Single-residue changes in a nanobody designed against a plant cupin protein

The target was a cupin type-2 domain-containing protein from Viridiplantae: MRERLQAEGYRVTRYAFPPGTEFPEHTHGVHKKDSILSGRFLFRMDGTDVILEAGDCIEVPAGKPHYARVVGDDAVDFIDASRI

The starting nanobody, numbered sequentially along the chain, was: EVQLVESGGGLVQAGGSLGLSCSASGLTFRYSFMGWYRQAPGKQREFVARIFNNGVTEYADTVKGRFTISRDNAKNTVYLQMNSLKPEDTAVYYCSSLDYDLTEYWGQGTLVTVSS

Predicted complex (target, then binder):
Amino acid sequence: MRERLQAEGYRVTRYAFPPGTEFPEHTHGVHKKDSILSGRFLFRMDGTDVILEAGDCIEVPAGKPHYARVVGDDAVDFIDASRI
Amino acid sequence: EVQLVESGGGLVQAGGSLGLSCSASGLTFRYSFMGWYRQAPGKQREFVARIFNNGVTEYADTVKGRFTISRDNAKNTVYLQMNSLKPEDTAVYYCSSLDYDLTEYWGQGTLVTVSS
């Protein structure tokens, strides 16, 4: 996955976010493909909340407002792929 | 422009204590994840401590129980209190931030020398 995304022009970074970590609503200037490896991640975009879990992915277009938060008692293991 | 400026580095005897600070500007500090890394001569930069925007802290095993990271959101400042210092703690210490949009920023570093 990392090698494929890098070949497609993405910068790939892995993060671990503890329970309760919050990402207030914001935008990016680049397209992102975000993947969850473990934990439960509340993601809000277009007025809709979803819970992302292990194996889930979401694409966030450049300029699209979104919010996220780690929910539950476990950290979220997270992969960010940002279009270069 | 985001800037991170470390201060507080210097020479200290083994067993002593030293407090570092990092002033941040150009970012929304209360939502940023703040951290400290260090690099000794001839070695790779290594993680020391981080503090998340909800106050949760993490430490490298080599510093647990000796170092304490804290933040003051009113002053846009993150701190590293270093106690029980050892010669192997000698390094350039770098302040880091990860903004909530996952952009990374780094300071210029401050040198800490621990003499035996």
């Amino acid at each position: 996955m990392r090698e494929r995304l890098q070949a497609e022009g993405y910068r790939v970074t892995r993060y671990a976010f503890p329970p309760g970590t919050e990402f207030p609503e914001h935008t990016h200037g680049v397209h992102k493909k975000d993947s969850i490896l473990s934990g439960r991640f509340l993601f809000r975009m277009d007025g809709t909340d979803v819970i992302l879990e292990a194996g889930d992915c979401i694409e966030v277009p450049a300029g699209k407002p979104h919010y996220a938060r780690v929910v539950g008692d476990d950290a979220v293991d997270f992969i960010d792929a940002s279009r270069i | 422009e985001v800037q991170l400026v470390e201060s507080g580095g210097g020479l200290v005897q083994a067993g002593g204590s030293l407090g570092l600070s990092c002033s941040a500007s150009g970012l929304t500090f209360r939502y940023s994840f703040m951290g400290w890394y260090r690099q000794a001569p001839g070695k790779q930069r290594e993680f020391v401590a981080r503090i998340f925007n909800n106050g949760v802290t993490e430490y490298a095993d080599t510093v647990k129980g000796r170092f304490t990271i804290s933040r003051d959101n009113a002053k846009n400042t993150v701190y590293l209190q270093m106690n029980s210092l050892k010669p192997e703690d000698t390094a350039v210490y770098y302040c880091s931030s990860l903004d909530y949009d996952l952009t990374e920023y780094w300071g210029q570093g401050t040198l800490v020398t621990v003499s035996s």

All structures and effects described here were computational, with a prediction rather than an assay deciding each outcome.

The binder with F33A, in CDR1, was predicted to underperform the parent, at this stage the starting design. Neither could be placed on the target with confidence, so no contact explained the cost of removing the aromatic ring. F33 was retained.

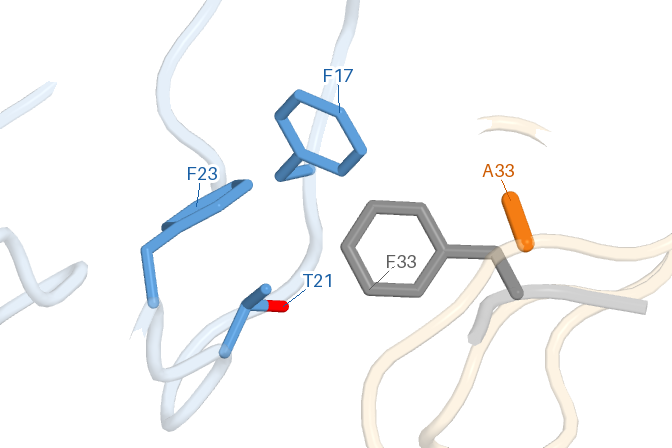
F33A with target F17, T21 and F23, showing the old side chain in gray, the new one in orange and target residues in blue. Dashes in these pictures mark polar contacts in a single prediction; the discussion ignores those that don't recur across predictions.

Computed against the parent, N53Y in CDR2 was negative for binding and was dropped. Exchanging a small amide for a bulky phenol left the binding mode unresolved, and the structural cause was unknown.

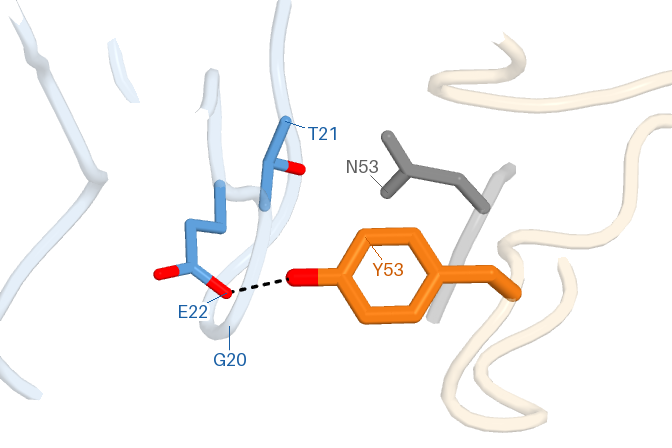
N53Y with target G20, T21 and E22.

Predicted binding of the target deteriorated after F52L, also in CDR2. Leucine preserved hydrophobicity but gave up the flat ring. There was again no reliable complex to interpret, and F52 stayed.

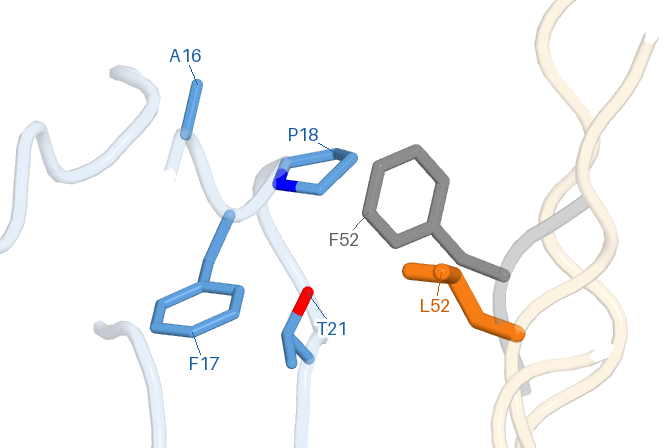
F52L beside target A16, F17, P18 and T21.

For the variant carrying L102W in CDR3, the computed verdict was destabilizing for binding. The much larger indole did not settle the nanobody into a defined position, and the change was discarded.

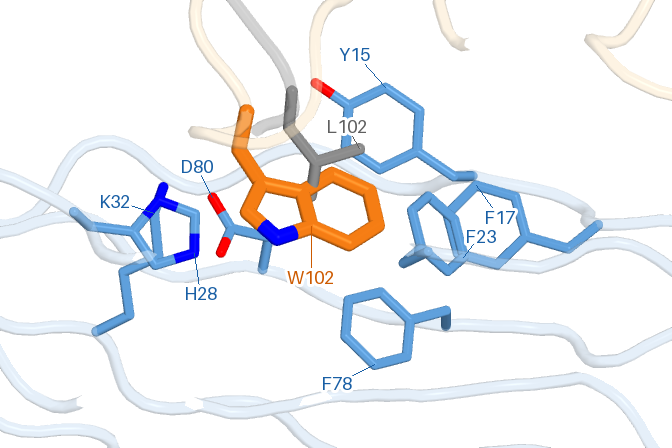
L102W among target residues including Y15, F17, F23 and F78.

The binder with N54Y, in CDR2, was expected to bind less well than the parent. Its placement remained too uncertain to show why an aromatic ring fared worse than the amide, and the starting design continued as the parent.

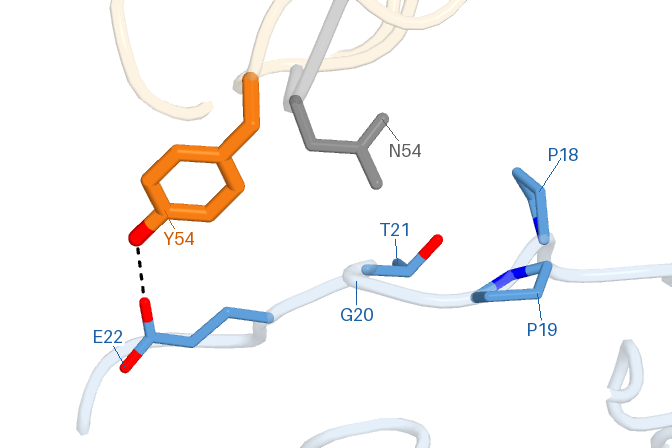
N54Y with target residues P18 through E22.

Computed against the parent, D101T in CDR3 was positive for binding. A well-defined complex emerged, with binder T101 resting against target H26. Threonine removed a negative charge and supplied a methyl group, which may have suited packing against the imidazole ring, although the parent offered no dependable contacts for comparison. This variant became the parent.

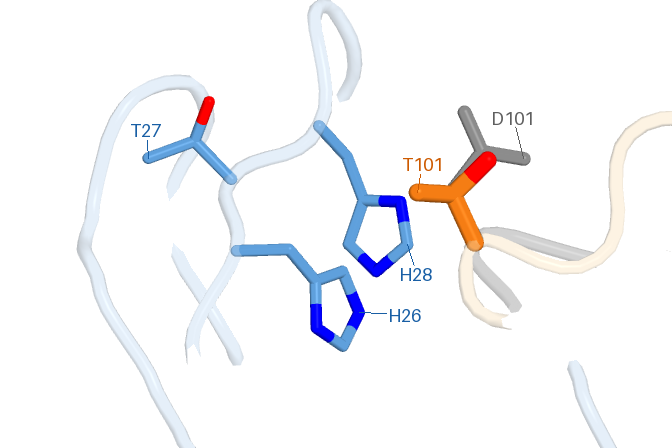
D101T with target H26, T27 and H28.

Predicted binding deteriorated sharply after L102H in CDR3. In the parent, binder L102 lay against target Y15, F17 and D80, all on strands, whereas the variant had no reliable placement. A polar imidazole was probably a poor substitute for an aliphatic group beside the two aromatic rings, despite the nearby carboxylate. Leucine was kept.

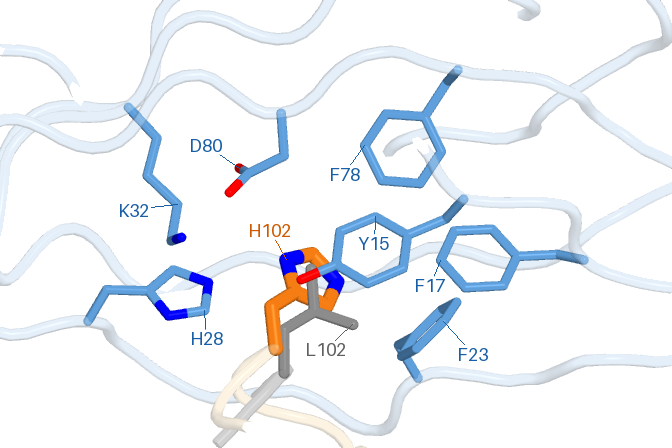
L102H among target residues including Y15, F17 and D80.

For V56Y in CDR2, the computed verdict was roughly neutral for binding. Valine and tyrosine both contacted target P18, and the larger side chain found no additional partner. The position appeared to tolerate extra bulk without profiting from it, and the parent kept V56.

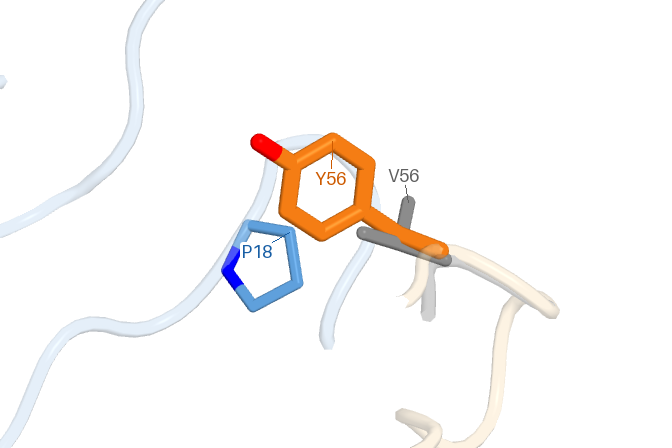
V56Y beside target P18.

The binder with L102W, now made alongside T101, was predicted to fall far short of the parent. The contacts of leucine with target Y15, F17 and D80 gave way to an unresolved complex. Tryptophan is also hydrophobic, so its size or shape was the likelier problem. It was rejected, as it had been in the starting background.

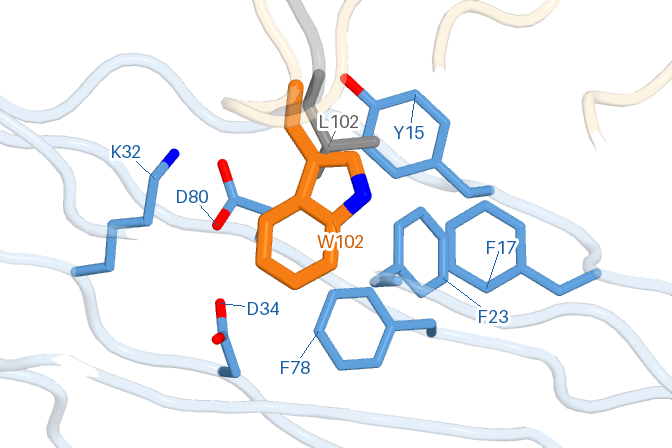
L102W among target residues including Y15, F17, D34 and D80.

Computed against the parent, Y31K in CDR1 was strongly negative for binding. Binder Y31 had packed against P24 in a target loop, and the lysine variant could not be positioned reliably. Aromatic rings often pair well with proline, and a flexible, charged chain presumably could not supply the same surface. Y31 was retained.

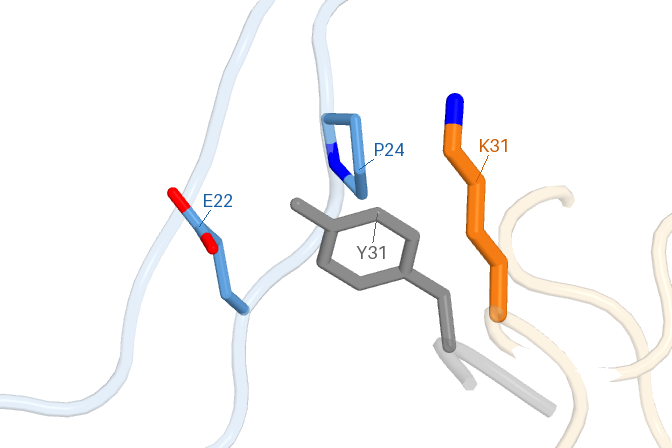
Y31K with target E22 and P24.

Modelled binding deteriorated greatly after F52I in CDR2. Binder F52 had rested on target P18, but with isoleucine the binding mode became uncertain. Together with the earlier leucine variant, this suggested that the position needed a flat aromatic face as well as hydrophobicity. The parent was unchanged.

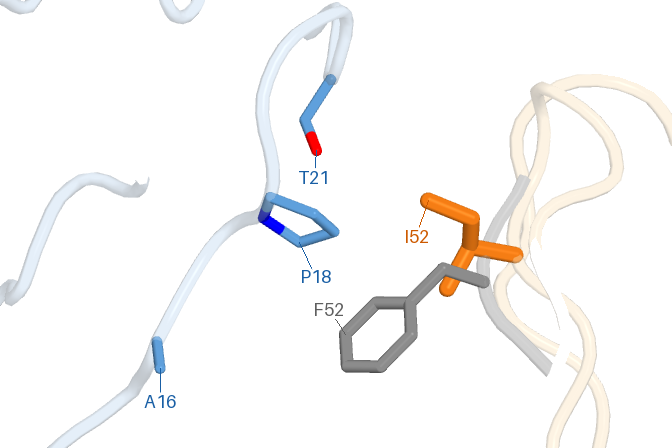
F52I beside target A16, P18 and T21.

For the variant carrying L102V, the computed verdict was strongly destabilizing for binding. No dependable complex remained, and the change was dropped. Valine is shorter than leucine and branches closer to the backbone, so it may have failed to reach the surface formed by target Y15, F17 and D80.

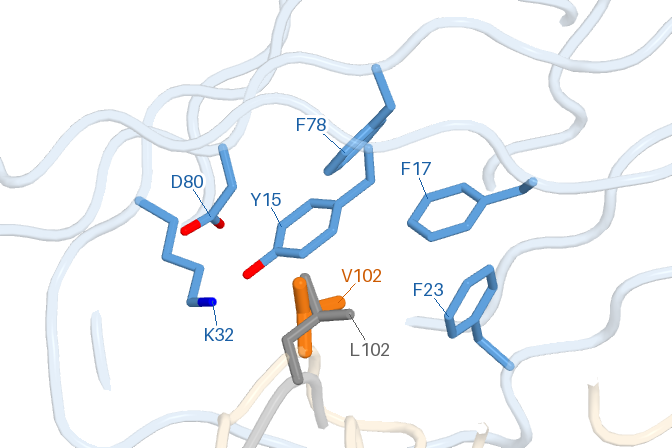
L102V among target residues including Y15, F17 and D80.

The binder with F33H, in CDR1, was predicted to outbind the parent by a wide margin. Binder F33 had touched target F17 and T21, whereas H33 touched only F17. Elsewhere, binder F52 and L98 both gained contact with target F17, and binder L102 reached target F78, although binder N54 lost its hydrogen bond to the backbone of target P19. The smaller ring may have let neighboring hydrophobic residues close around the target's aromatic patch, while preserving bulk that alanine had lacked. F33H was carried forward with D101T.

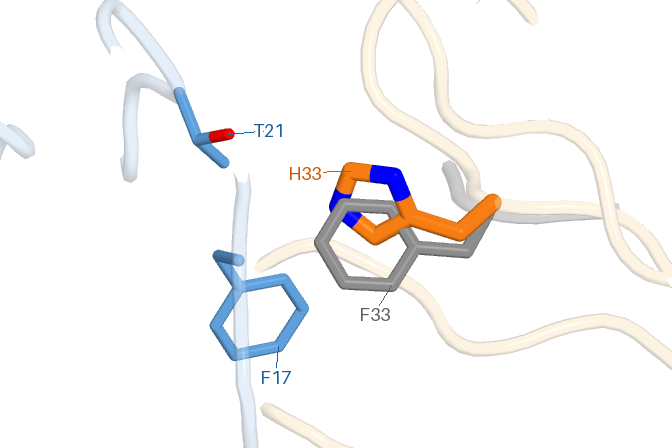
F33H with target F17 and T21.

Computed against this new parent, the CDR3 reversion T101D was negative for binding. Aspartate kept the contact with target H26 and added a backbone hydrogen bond to target H28. Binder N54 also regained its bond to target P19, while binder Y31 lost contact with target E22. The extra hydrogen bonds thus brought no net benefit, possibly because of the lost packing or the cost of partly burying a charge. T101 stayed.

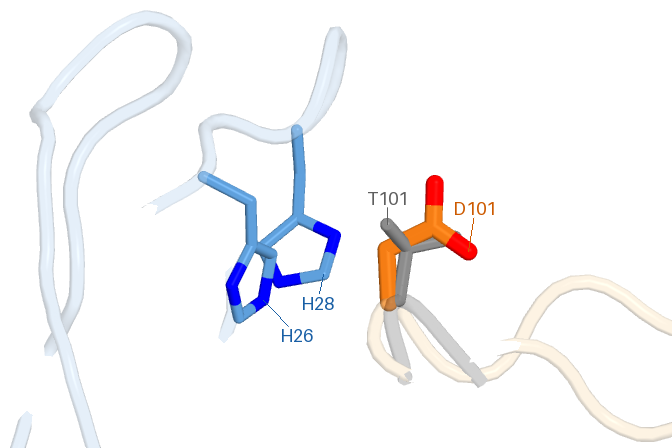
T101D with target H26 and H28.

Predicted binding fell steeply after Y100Q in CDR3. Binder Y100 had spanned target F23, P24 and H26, where a strand runs into a loop, and the variant lacked a well-defined placement. Glutamine could still form hydrogen bonds but probably could not replace a broad ring against these cyclic side chains. The change was rejected.

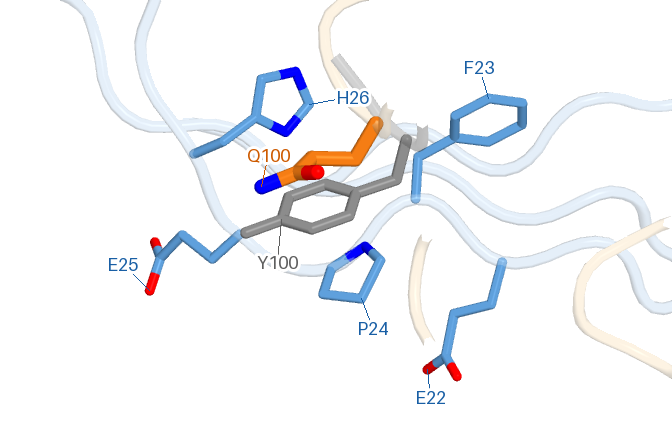
Y100Q with target residues E22 through H26.

For L102G, the computed verdict was severely destabilizing for binding. In this parent, binder L102 contacted target Y15, F17, F78 and D80, and without its side chain the complex was unresolved. Glycine presumably left a hydrophobic gap and may also have loosened CDR3. Leucine was again retained.

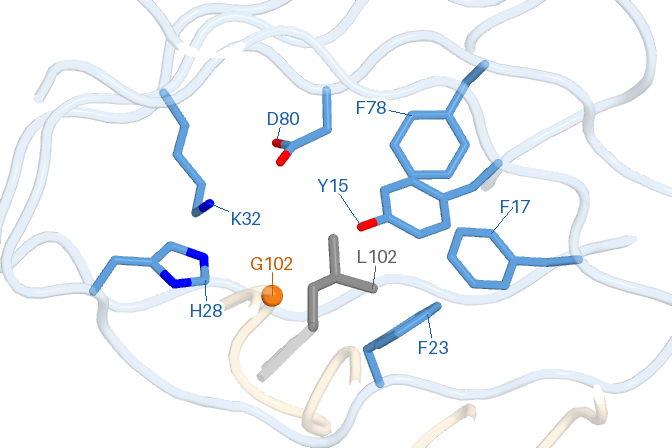
L102G among target residues including Y15, F17, F78 and D80.

The binder with N53H, in CDR2, was predicted to outbind the parent. Binder N53 had only grazed target T21, whereas H53 packed against target T21 and E22 and formed a hydrogen bond to the E22 backbone. The bond from binder N54 to the backbone of target P19 also returned. A compact, polar ring seemed well suited to this strand, providing packing and hydrogen bonding together. The larger tyrosine had brought no such benefit, though it was tried in a different parent. N53H was carried forward.

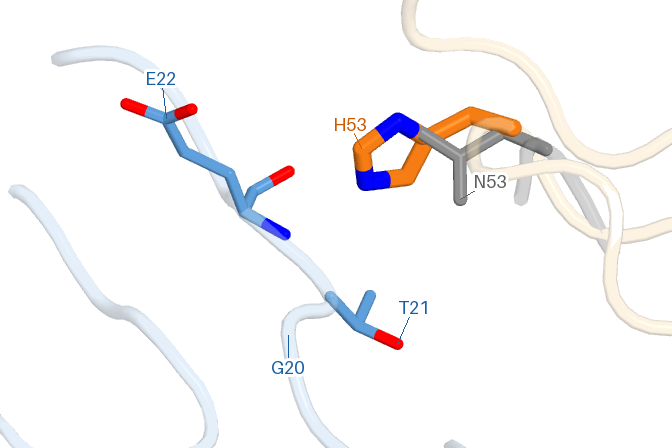
N53H with target G20, T21 and E22.

Computed against the updated parent, L102F was negative for binding and was not kept. Phenylalanine preserved the contacts that leucine now made with target Y15, F17 and F78, and added target F23. The contacts alone therefore did not explain the result, although a larger, rigid ring may have fitted less comfortably among the target's aromatic residues.

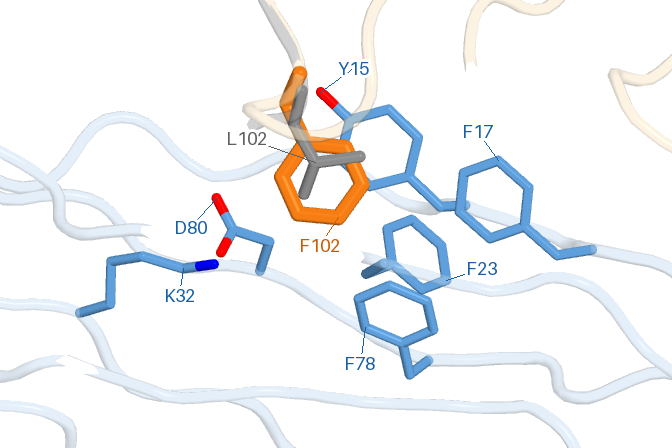
L102F among target residues including Y15, F17, F23 and F78.

Modelled binding deteriorated sharply after Y100G in CDR3. The change removed the ring that had lain against target F23, P24 and H26, and the binder could no longer be placed with confidence. Added flexibility may have contributed, but the similar result with glutamine pointed to loss of the ring as the shared cause. Y100 was kept.

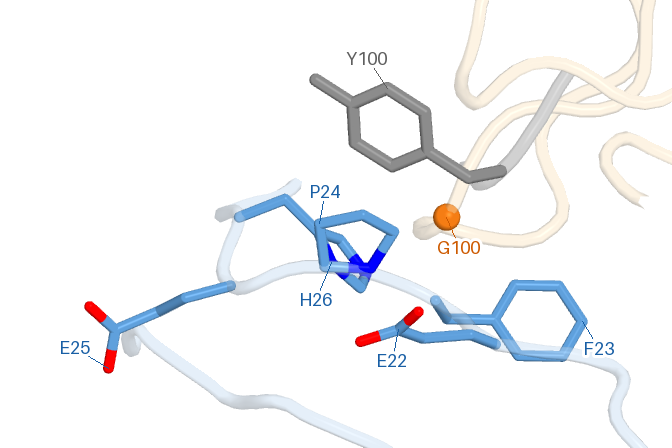
Y100G with target residues E22 through H26.

The best design combined F33H, N53H and D101T. It had a confidently modelled interface and was predicted to bind far better than the starting nanobody. Its sequence was: EVQLVESGGGLVQAGGSLGLSCSASGLTFRYSHMGWYRQAPGKQREFVARIFHNGVTEYADTVKGRFTISRDNAKNTVYLQMNSLKPEDTAVYYCSSLDYTLTEYWGQGTLVTVSS

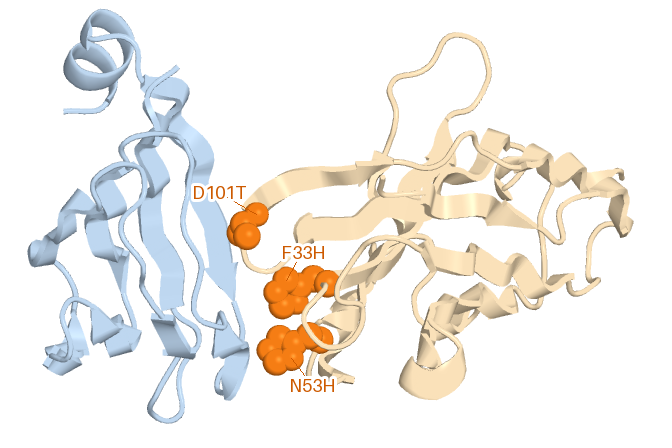
The whole final complex, with the target in pale blue, the binder in pale orange and the side chains changed from the start as orange spheres.

Overall, the predictions favored a binder that covered the target's aromatic patch of Y15, F17 and F78 with closely fitted side chains. Binder H33, F52, L98 and L102 converged on target F17, with both leucines also reaching Y15 and L102 reaching F78. Histidine was preferred to phenylalanine at binder position 33, and leucine at position 102 surpassed every smaller, larger or more polar replacement tried. Aromatic rings were favored against the target's prolines, with binder F52 on P18 and binder Y31 and Y100 on P24. Y100 also extended to target F23 and H26.

Around this core, the predictions favored compact polar residues: binder H53 and N54 hydrogen-bonded to the target backbone at E22 and P19, respectively, and an uncharged T101 lay beside target H26. Binder position 56 accepted either valine or tyrosine. The changes they disfavored were removing the rings at binder positions 31, 33, 52 and 100, altering the size of L102, placing aspartate at 101 and, at least in the starting background, introducing tyrosine at 53 or 54.